# Redesigning an antibody Fv against PilZ

The target is the Pseudomonas type IV pilus assembly protein PilZ: MFTERRIERHQLPCYLKVFNRYTGQPIGFLGNVDEEGLMLISNLPLLVGPDFELQIKLPDQVINLTAACLWCHEDVTPGHYDSGFQLLHANVEYEHLVCALRDYFSFPMNESA

The starting Fv, numbered sequentially along each chain: VH: QVQLVQSGAEVKKPGSSVKVSCKASGGTSKNDWLSWVRQAPGQGLEWMGWIIPHYGNTNYAQKFQGRVIITADESSNTAYMELNSLKSEDTAVYYCAKILIILAPTPDLPATRVLDIWGQGTMVTVSS VL: DIVLTQTPLSLPVSLGDQASISCRSSQSVVGSRGDTVVHWYLQKPGQSPKLLIYKTSNRFSGVPDRFSGSGSGTDFTLKISRVEAEDLGVYFCSQNDEFNRATFGAGTKLELK

Structure prediction before any mutation:
Amino acid sequence: MFTERRIERHQLPCYLKVFNRYTGQPIGFLGNVDEEGLMLISNLPLLVGPDFELQIKLPDQVINLTAACLWCHEDVTPGHYDSGFQLLHANVEYEHLVCALRDYFSFPMNESA
Amino acid sequence: QVQLVQSGAEVKKPGSSVKVSCKASGGTSKNDWLSWVRQAPGQGLEWMGWIIPHYGNTNYAQKFQGRVIITADESSNTAYMELNSLKSEDTAVYYCAKILIILAPTPDLPATRVLDIWGQGTMVTVSS
Amino acid sequence: DIVLTQTPLSLPVSLGDQASISCRSSQSVVGSRGDTVVHWYLQKPGQSPKLLIYKTSNRFSGVPDRFSGSGSGTDFTLKISRVEAEDLGVYFCSQNDEFNRATFGAGTKLELK
């Protein structure tokens, strides 16, 4: 049985790290993701206004995307920030990541999931 | 087709405030951005700020920081620009304009933004 | 901050003339940040501005092909191959910074001799 699941930001299995594509600086961790947008979790506030050129590095590939930060607010845990982004552009590797994350949570785990 | 209709002309005294409305019709998105731009008589265009109406986030030109408040009421599809502590130099036509995001053909190139749909303008006259 | 310098500020023409308007940006490159293109707007007498050219050289919908834009780096040009009466008005170049804040040139008034 395949079911789509909402991914809680603290339940991502590997906490995929997200970098500024041009400076190489880590920005935060990937939260929820789909074909239209993404959420990042960070320990510094992100600016609303600039477009972000982002990179996710995987062991065998690099995912590049451009996203507009639409909102940023501090979590109930002080010093933790959640930011929502509108996806503007992504390479095909991003689409593969979204599908892989969907498949991971849709993998039949014999009701242990 | 999106249309922007602004409130009517206003005459104000120095030291007072003005609040201009901008109503959008013809379909809006939660990810839309809106700008305010003014033009003093016989002068050029001066950008004042933008808002993302669904989220309420704003950015103001430094010149107007502390005097301008841009807000939105998503239920009525209306944005507002309030300018406080008016001076005679604030006499101008005030425009709202919808931001169109233009993507590059590849994700390696930056997106950009243009003002594709403009309101009709609201004349605000500040005189004693 | 971006400064856009337009020349000339006033351009008297006869109908049928070729017209050329210059826009020079104080910024040629903002690293991987900010906009490296300009946009052109026309404001006809008594009207709101209208988008004419976006991303330096692309005509917006409904714009006649007698309008062309070019340029790179800090130097940009708008040309009108044969001026018509409906082309009279004030032309503004525009550029965005990394927070997507717009800057306008002072304008070039295209007017009859």
């Amino acid at each position: 049985m395949f079911t789509e699941r909402r991914i809680e930001r603290h339940q991502l299995p590997c906490y995929l790290k997200v970098f500024n594509r041009y400076t190489g600086q880590p920005i935060g961790f990937l939260g929820n993701v789909d074909e239209e947008g993404l959420m990042l979790i960070s320990n510094l506030p992100l600016l609303v206004g600039p477009d972000f050129e982002l990179q996710i590095k995987l062991p065998d590939q690099v995912i590049n995307l451009t996203a507009a930060c639409l909102w940023c607010h501090e979590d109930v845990t002080p010093g933790h920030y959640d930011s929502g982004f509108q996806l503007l552009h992504a390479n095909v590797e991003y689409e593969h990541l979204v599908c892989a994350l969907r498949d991971y949570f849709s993998f039949p785990m014999n009701e242990s999931a | 087709q999106v249309q922007l209709v602004q409130s009517g002309a206003e005459v104000k005294k120095p030291g007072s405030s003005v609040k201009v409305s901008c109503k959008a019709s013809g379909g809006t998105s939660k990810n839309d951005w809106l700008s305010w731009v003014r033009q003093a008589p016989g002068q050029g265009l001066e950008w004042m700020g933008w808002i993302i109406p669904h989220y309420g986030n704003t950015n103001y030109a430094q010149k107007f920081q502390g005097r301008v408040i841009i807000t939105a009421d998503e239920s009525s599809n209306t944005a507002y620009m309030e300018l406080n502590s008016l001076k005679s130099e604030d006499t101008a036509v005030y425009y709202c304009a919808k931001i169109l995001i233009i993507l590059a053909p590849t994700p390696d190139l930056p997106a950009t933004r243009v003002l594709d749909i403009w309101g009709q303008g609201t004349m605000v006259t500040v005189s004693s | 901050d971006i400064v856009l310098t337009q020349t000339p500020l006033s351009l008297p023409v006869s109908l049928g003339d070729q017209a050329s308007i210059s826009c020079r940006s104080s910024q040629s490159v903002v690293g991987s940040r900010g906009d490296t293109v300009v946009h052109w707007y026309l404001q006809k007498p008594g009207q709101s501005p209208k988008l004419l050219i976006y991303k330096t050289s692309n005509r917006f919908s409904g714009v006649p092909d007698r309008f062309s834009g070019s340029g790179s780096g800090t130097d940009f040009t708008l040309k009108i191959s044969r001026v018509e009466a409906e082309d009279l008005g004030v032309y503004f170049c525009s550029q965005n910074d990394e927070f997507n804040r717009a800057t306008f040139g002072a304008g070039t008034k295209l007017e009859l001799k």

None of these binders has been made or tested, so all structures and binding effects are predictions.

## VH R113K and VL E98L

VH R113, in CDR-H3, forms a salt bridge with target D51, while VL E98 grazes target P50 and D51. What do lysine and leucine do here?

The pair is predicted to impair binding severely, leaving no reliable pose. Lysine keeps the charge but may not reproduce arginine's reach and hydrogen bonding; E98L could also be responsible.

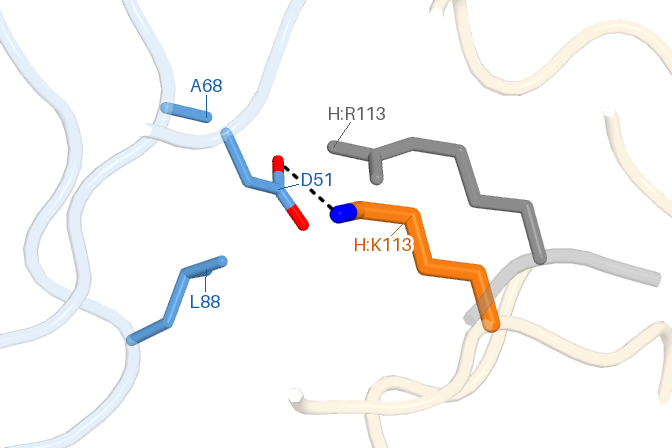
VH R113K near target D51, A68 and L88, with the old side chain gray, the new one orange and target residues blue. These views use one predicted model apiece and draw its polar contacts as dashes; only those that persist from model to model count as bonds in the text.

## VH P110L and R113Y

VH P110 brushes target E53. What if it becomes leucine while tyrosine replaces R113, the partner of target D51?

Binding is predicted to be greatly impaired, and the Fv's placement becomes uncertain. Tyrosine cannot form the salt bridge, though removing proline may also loosen the loop.

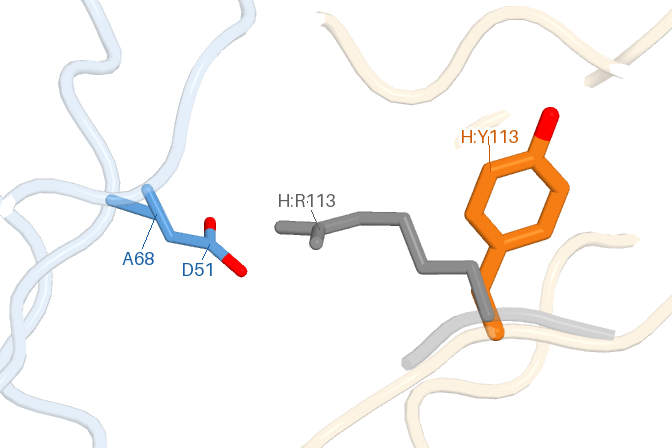
VH R113Y overlaid on the earlier pose, beside target D51 and A68.

## VH T106S

VH T106 makes only glancing contact with target H89. Does its methyl group matter?

Predicted binding is essentially unchanged, so the starting design remains the running best. Serine keeps the same faint contact, suggesting that the methyl contributes little.

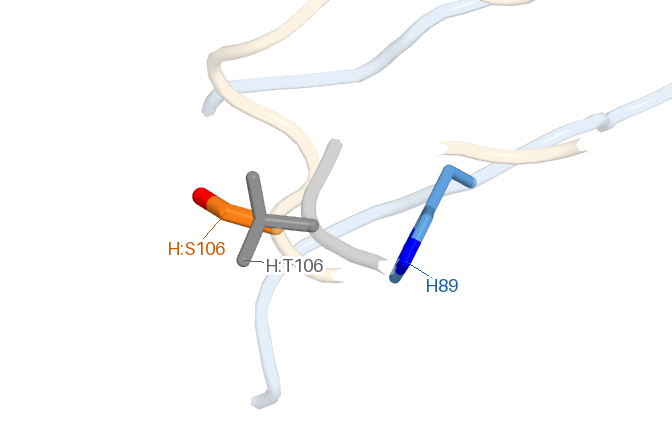
VH T106S beside target H89.

## VH I52N and L103E

VH I52 rests against target L70, and VH L103 against target L88 and H89. How do polar replacements fare?

They are predicted to impair binding sharply, with no dependable pose. Either could be costly, since target leucines offer no compensation for stripping water from an amide or carboxylate.

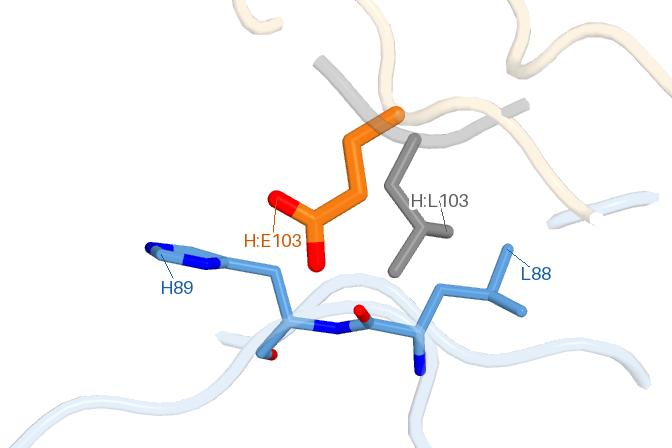
VH L103E beside target L88 and H89.

## VH L103P

What if VH L103, lying against target loop residues L88 and H89, becomes proline?

This replacement is predicted to improve binding and gives a new running best. P103 only skims target L88, which VH A111 now contacts, and VH D108 loses its backbone hydrogen bond to target Y22. The contacts do not explain the gain; proline may favor a useful CDR-H3 shape.

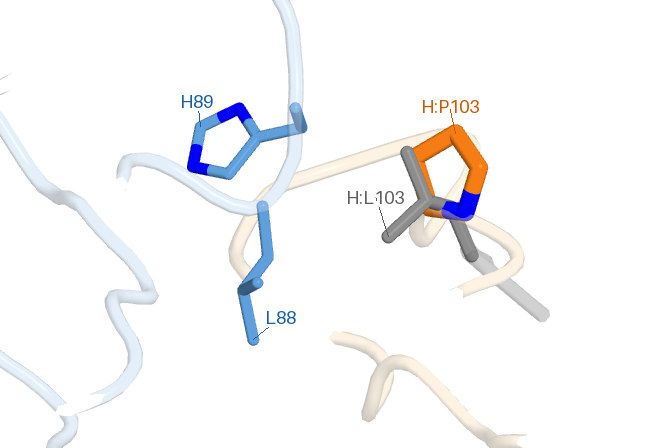
VH L103P beside target L88 and H89.

## VH N57S and T106S

VH N57, in CDR-H2, leans on target V48, while VH T106 now has no persistent target contact. What happens with serine at both?

The design is predicted to improve binding, and both replacements are carried forward. S57 hydrogen-bonds to the backbone of target L70, while S106 stays unengaged. Since T106S alone was neutral earlier, the new bond is the likelier cause.

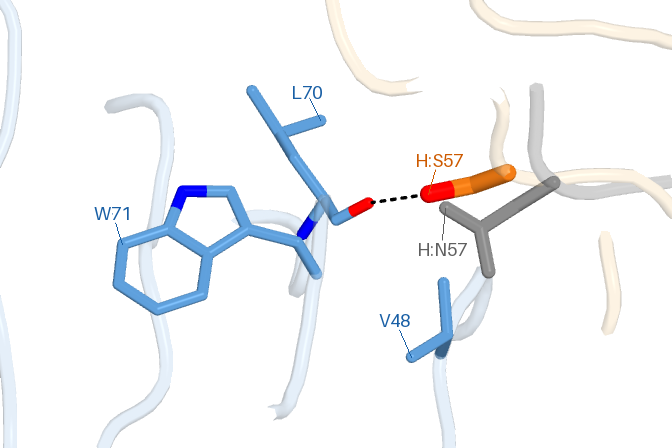
VH N57S near target V48, L70 and W71.

## VH Y55L and A104S

VH Y55 lies against target L70 and W71, and VH A104 grazes target L88 and H89. Can leucine and serine take over?

The prediction is a large impairment of binding, without a trustworthy pose. Leucine is hydrophobic but lacks the flat ring that may suit this patch. The serine's share is unknown.

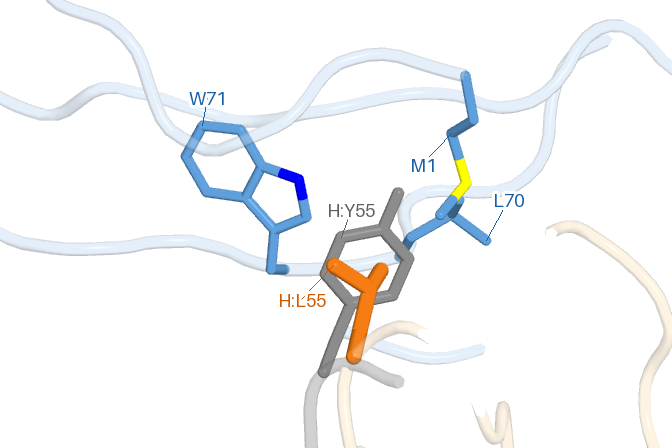
VH Y55L near target M1, L70 and W71.

## VH P103M and R113M

VH P103 skims target L88, and VH R113 pairs with target D51. How does methionine do in both places?

It is predicted to impair binding heavily, and no clear pose emerges. Methionine removes both the charge at 113 and the backbone restraint at 103, so either loss could matter.

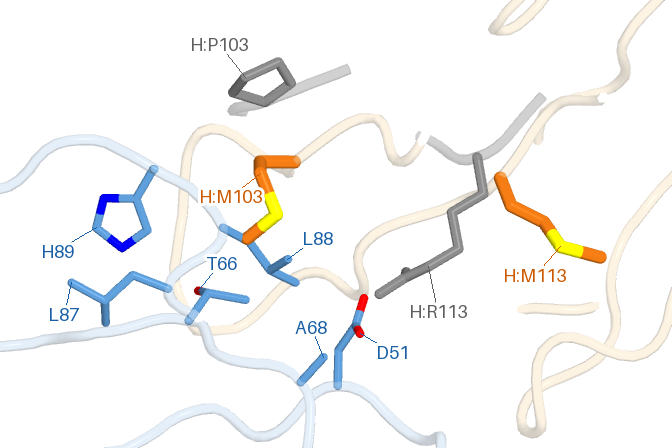
VH P103M and R113M overlaid on the earlier pose, near target D51, T66, A68, L88 and H89.

## VH Y55D and VL G31S

VH Y55 covers target L70 and W71, whereas VL G31 makes no lasting target contact. What follows from aspartate and serine?

Predicted binding is badly impaired, with no reliable placement. A small, charged side chain probably suits this hydrophobic patch poorly. As with Y55L, the ring is lost, but a second replacement clouds the cause.

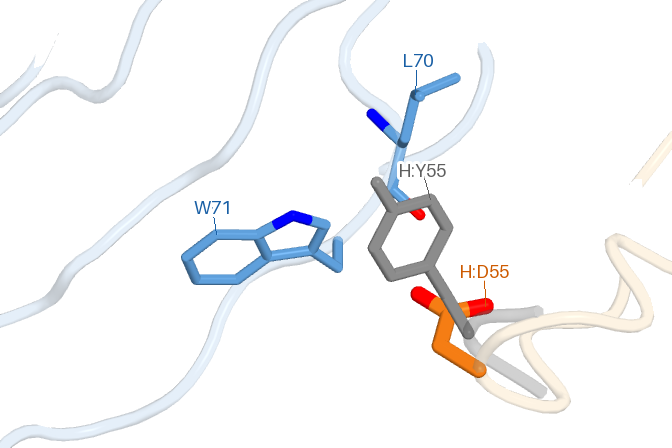
VH Y55D overlaid on the earlier pose, beside target L70 and W71.

## VH W33S and S57F

VH W33 sits against target G49 and L70, and VH S57 bonds to the L70 backbone. What if the first shrinks and the second grows?

This is predicted to impair binding greatly, leaving the pose unresolved. Serine gives up tryptophan's broad surface, while phenylalanine loses the hydroxyl and may crowd the target.

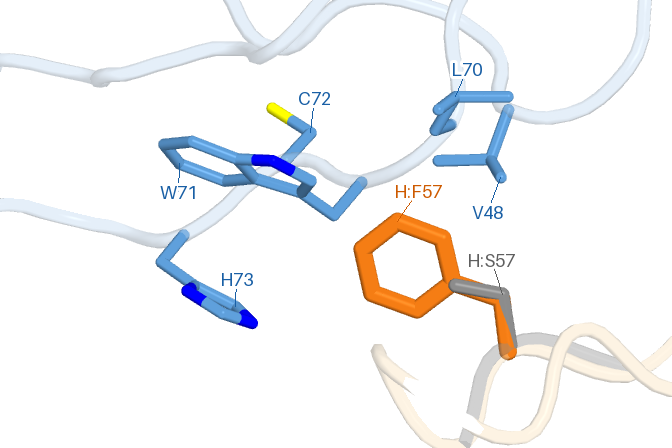
VH S57F overlaid on the earlier pose, near target V48, L70, W71, C72 and H73.

## VH K30R and I52H

VH K30 brushes target E36, and VH I52 contacts target L70. How do arginine and histidine compare?

Together they are predicted to impair binding. R30 finds no stable partner, while H52 still meets L70. VH W33 trades target G49 for A68, and VH A104 gains a backbone hydrogen bond to target H89, but VH N31 and A111 lose their contacts with target L70 and L88, respectively. The more polar, differently shaped histidine may shift the fit.

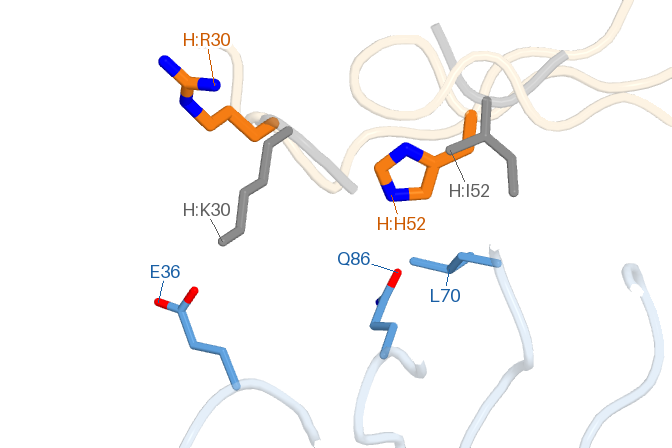
VH I52H and K30R with target E36, L70 and Q86.

## VH P107V

VH P107 now lightly touches target R21, T66 and H89. What does valine change?

Predicted binding stays about level, and proline is retained. V107 makes backbone hydrogen bonds to target R21 and T66 and nestles against target N64, L65 and H89, while VH I101 loses target L88. That loss, or greater loop flexibility, may offset the gains.

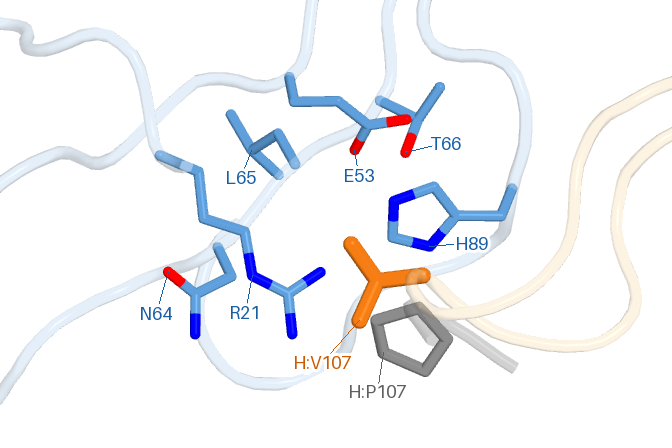
VH P107V among target R21, E53, N64, L65, T66 and H89.

## VH A104T and VL E98W

VH A104 skims target L88 and H89, and VL E98 skims target P50 and D51. What do larger side chains bring?

They are predicted to impair binding. T104 presses against target H89 and W98 against target P50, so closer contact does not explain the result. Added bulk at either site may strain the loops.

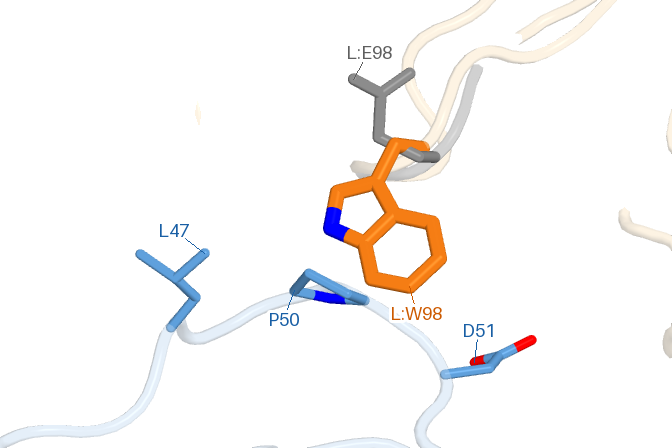
VL E98W near target L47, P50 and D51.

## VH A104G and VL N100Q

VH A104 grazes target L88 and H89, while VL N100 hydrogen-bonds to the backbone of target G49. What about glycine and glutamine?

The pair is predicted to improve binding and joins the running best. Q100 keeps the bond, and G104 just brushes H89. VH P107 regains a backbone hydrogen bond to target T66, while VH A111 leaves target L88. Glycine may let CDR-H3 settle, or the longer amide may fit better; their effects cannot be separated.

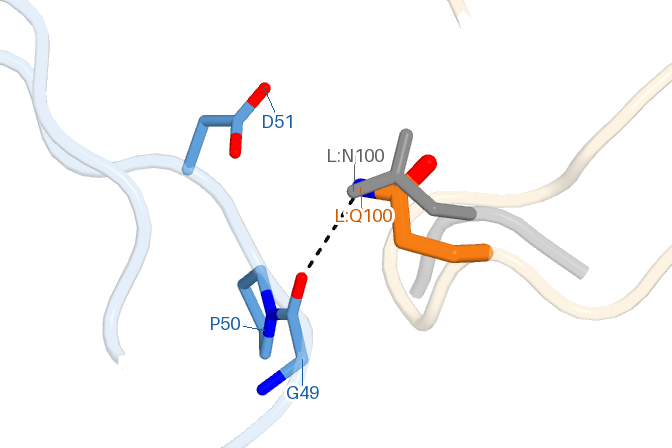
VL N100Q beside target G49, P50 and D51.

## VH N31S and VL F99Y

VH N31 contacts target L70 and Q86, and VL F99 lies on target L47 and P50. How do two hydroxyl-bearing replacements fare?

Binding is predicted to be impaired, so neither is kept. S31 hydrogen-bonds to Q86 but loses L70, while Y99 preserves phenylalanine's contacts. The lost packing, or a hydroxyl near nonpolar surface, may be the cost.

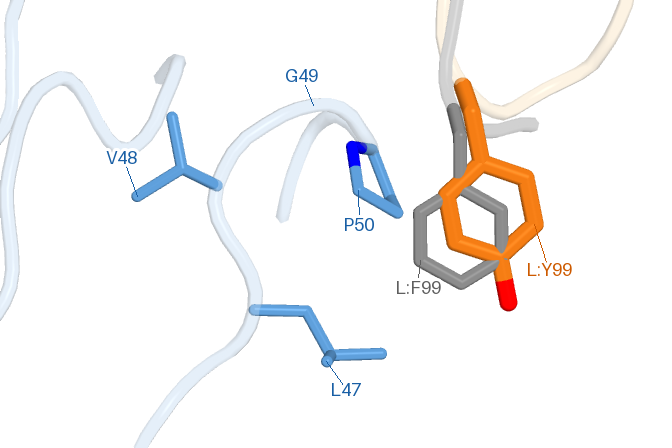
VL F99Y near target L47, V48, G49 and P50.

## The resulting Fv

The best design overall carries VH N57S, L103P, A104G and T106S with VL N100Q: VH: QVQLVQSGAEVKKPGSSVKVSCKASGGTSKNDWLSWVRQAPGQGLEWMGWIIPHYGSTNYAQKFQGRVIITADESSNTAYMELNSLKSEDTAVYYCAKILIIPGPSPDLPATRVLDIWGQGTMVTVSS VL: DIVLTQTPLSLPVSLGDQASISCRSSQSVVGSRGDTVVHWYLQKPGQSPKLLIYKTSNRFSGVPDRFSGSGSGTDFTLKISRVEAEDLGVYFCSQNDEFQRATFGAGTKLELK

It is predicted to bind far better than the start, with moderate confidence in the modelled interface.

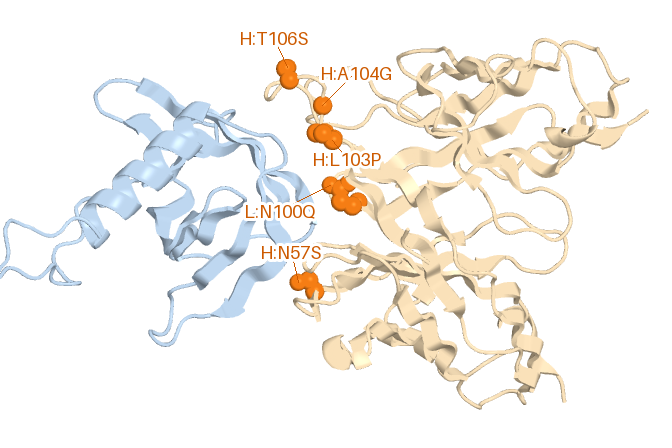
The final complex, with the target pale blue, the binder pale orange and changed side chains as orange spheres.

## What PilZ asks of a binder

The predictions favor aromatic and hydrophobic cover over target L47 to P50, L70 and W71, supplied by VH W33, W50, I52 and Y55 and VL F99. VH I101 covers target L88. Charge pairing comes from VH R113 with target D51 and VH D108 with target R21, while VL R33 engages target Y22 despite lying near the like-charged R21.

They also favor hydrogen bonds to the target backbone, from a small hydroxyl at VH 57 and an amide at VL 100. In CDR-H3, proline at VH 103 and possibly glycine at 104 suit the target's L88–H89 loop.

On this evidence, mostly from paired replacements, avoid replacing VH R113, removing the rings at VH 33 and 55, making VH 52 polar, or adding bulk at VH 57 and 104. Extra contacts alone do not ensure better predicted binding.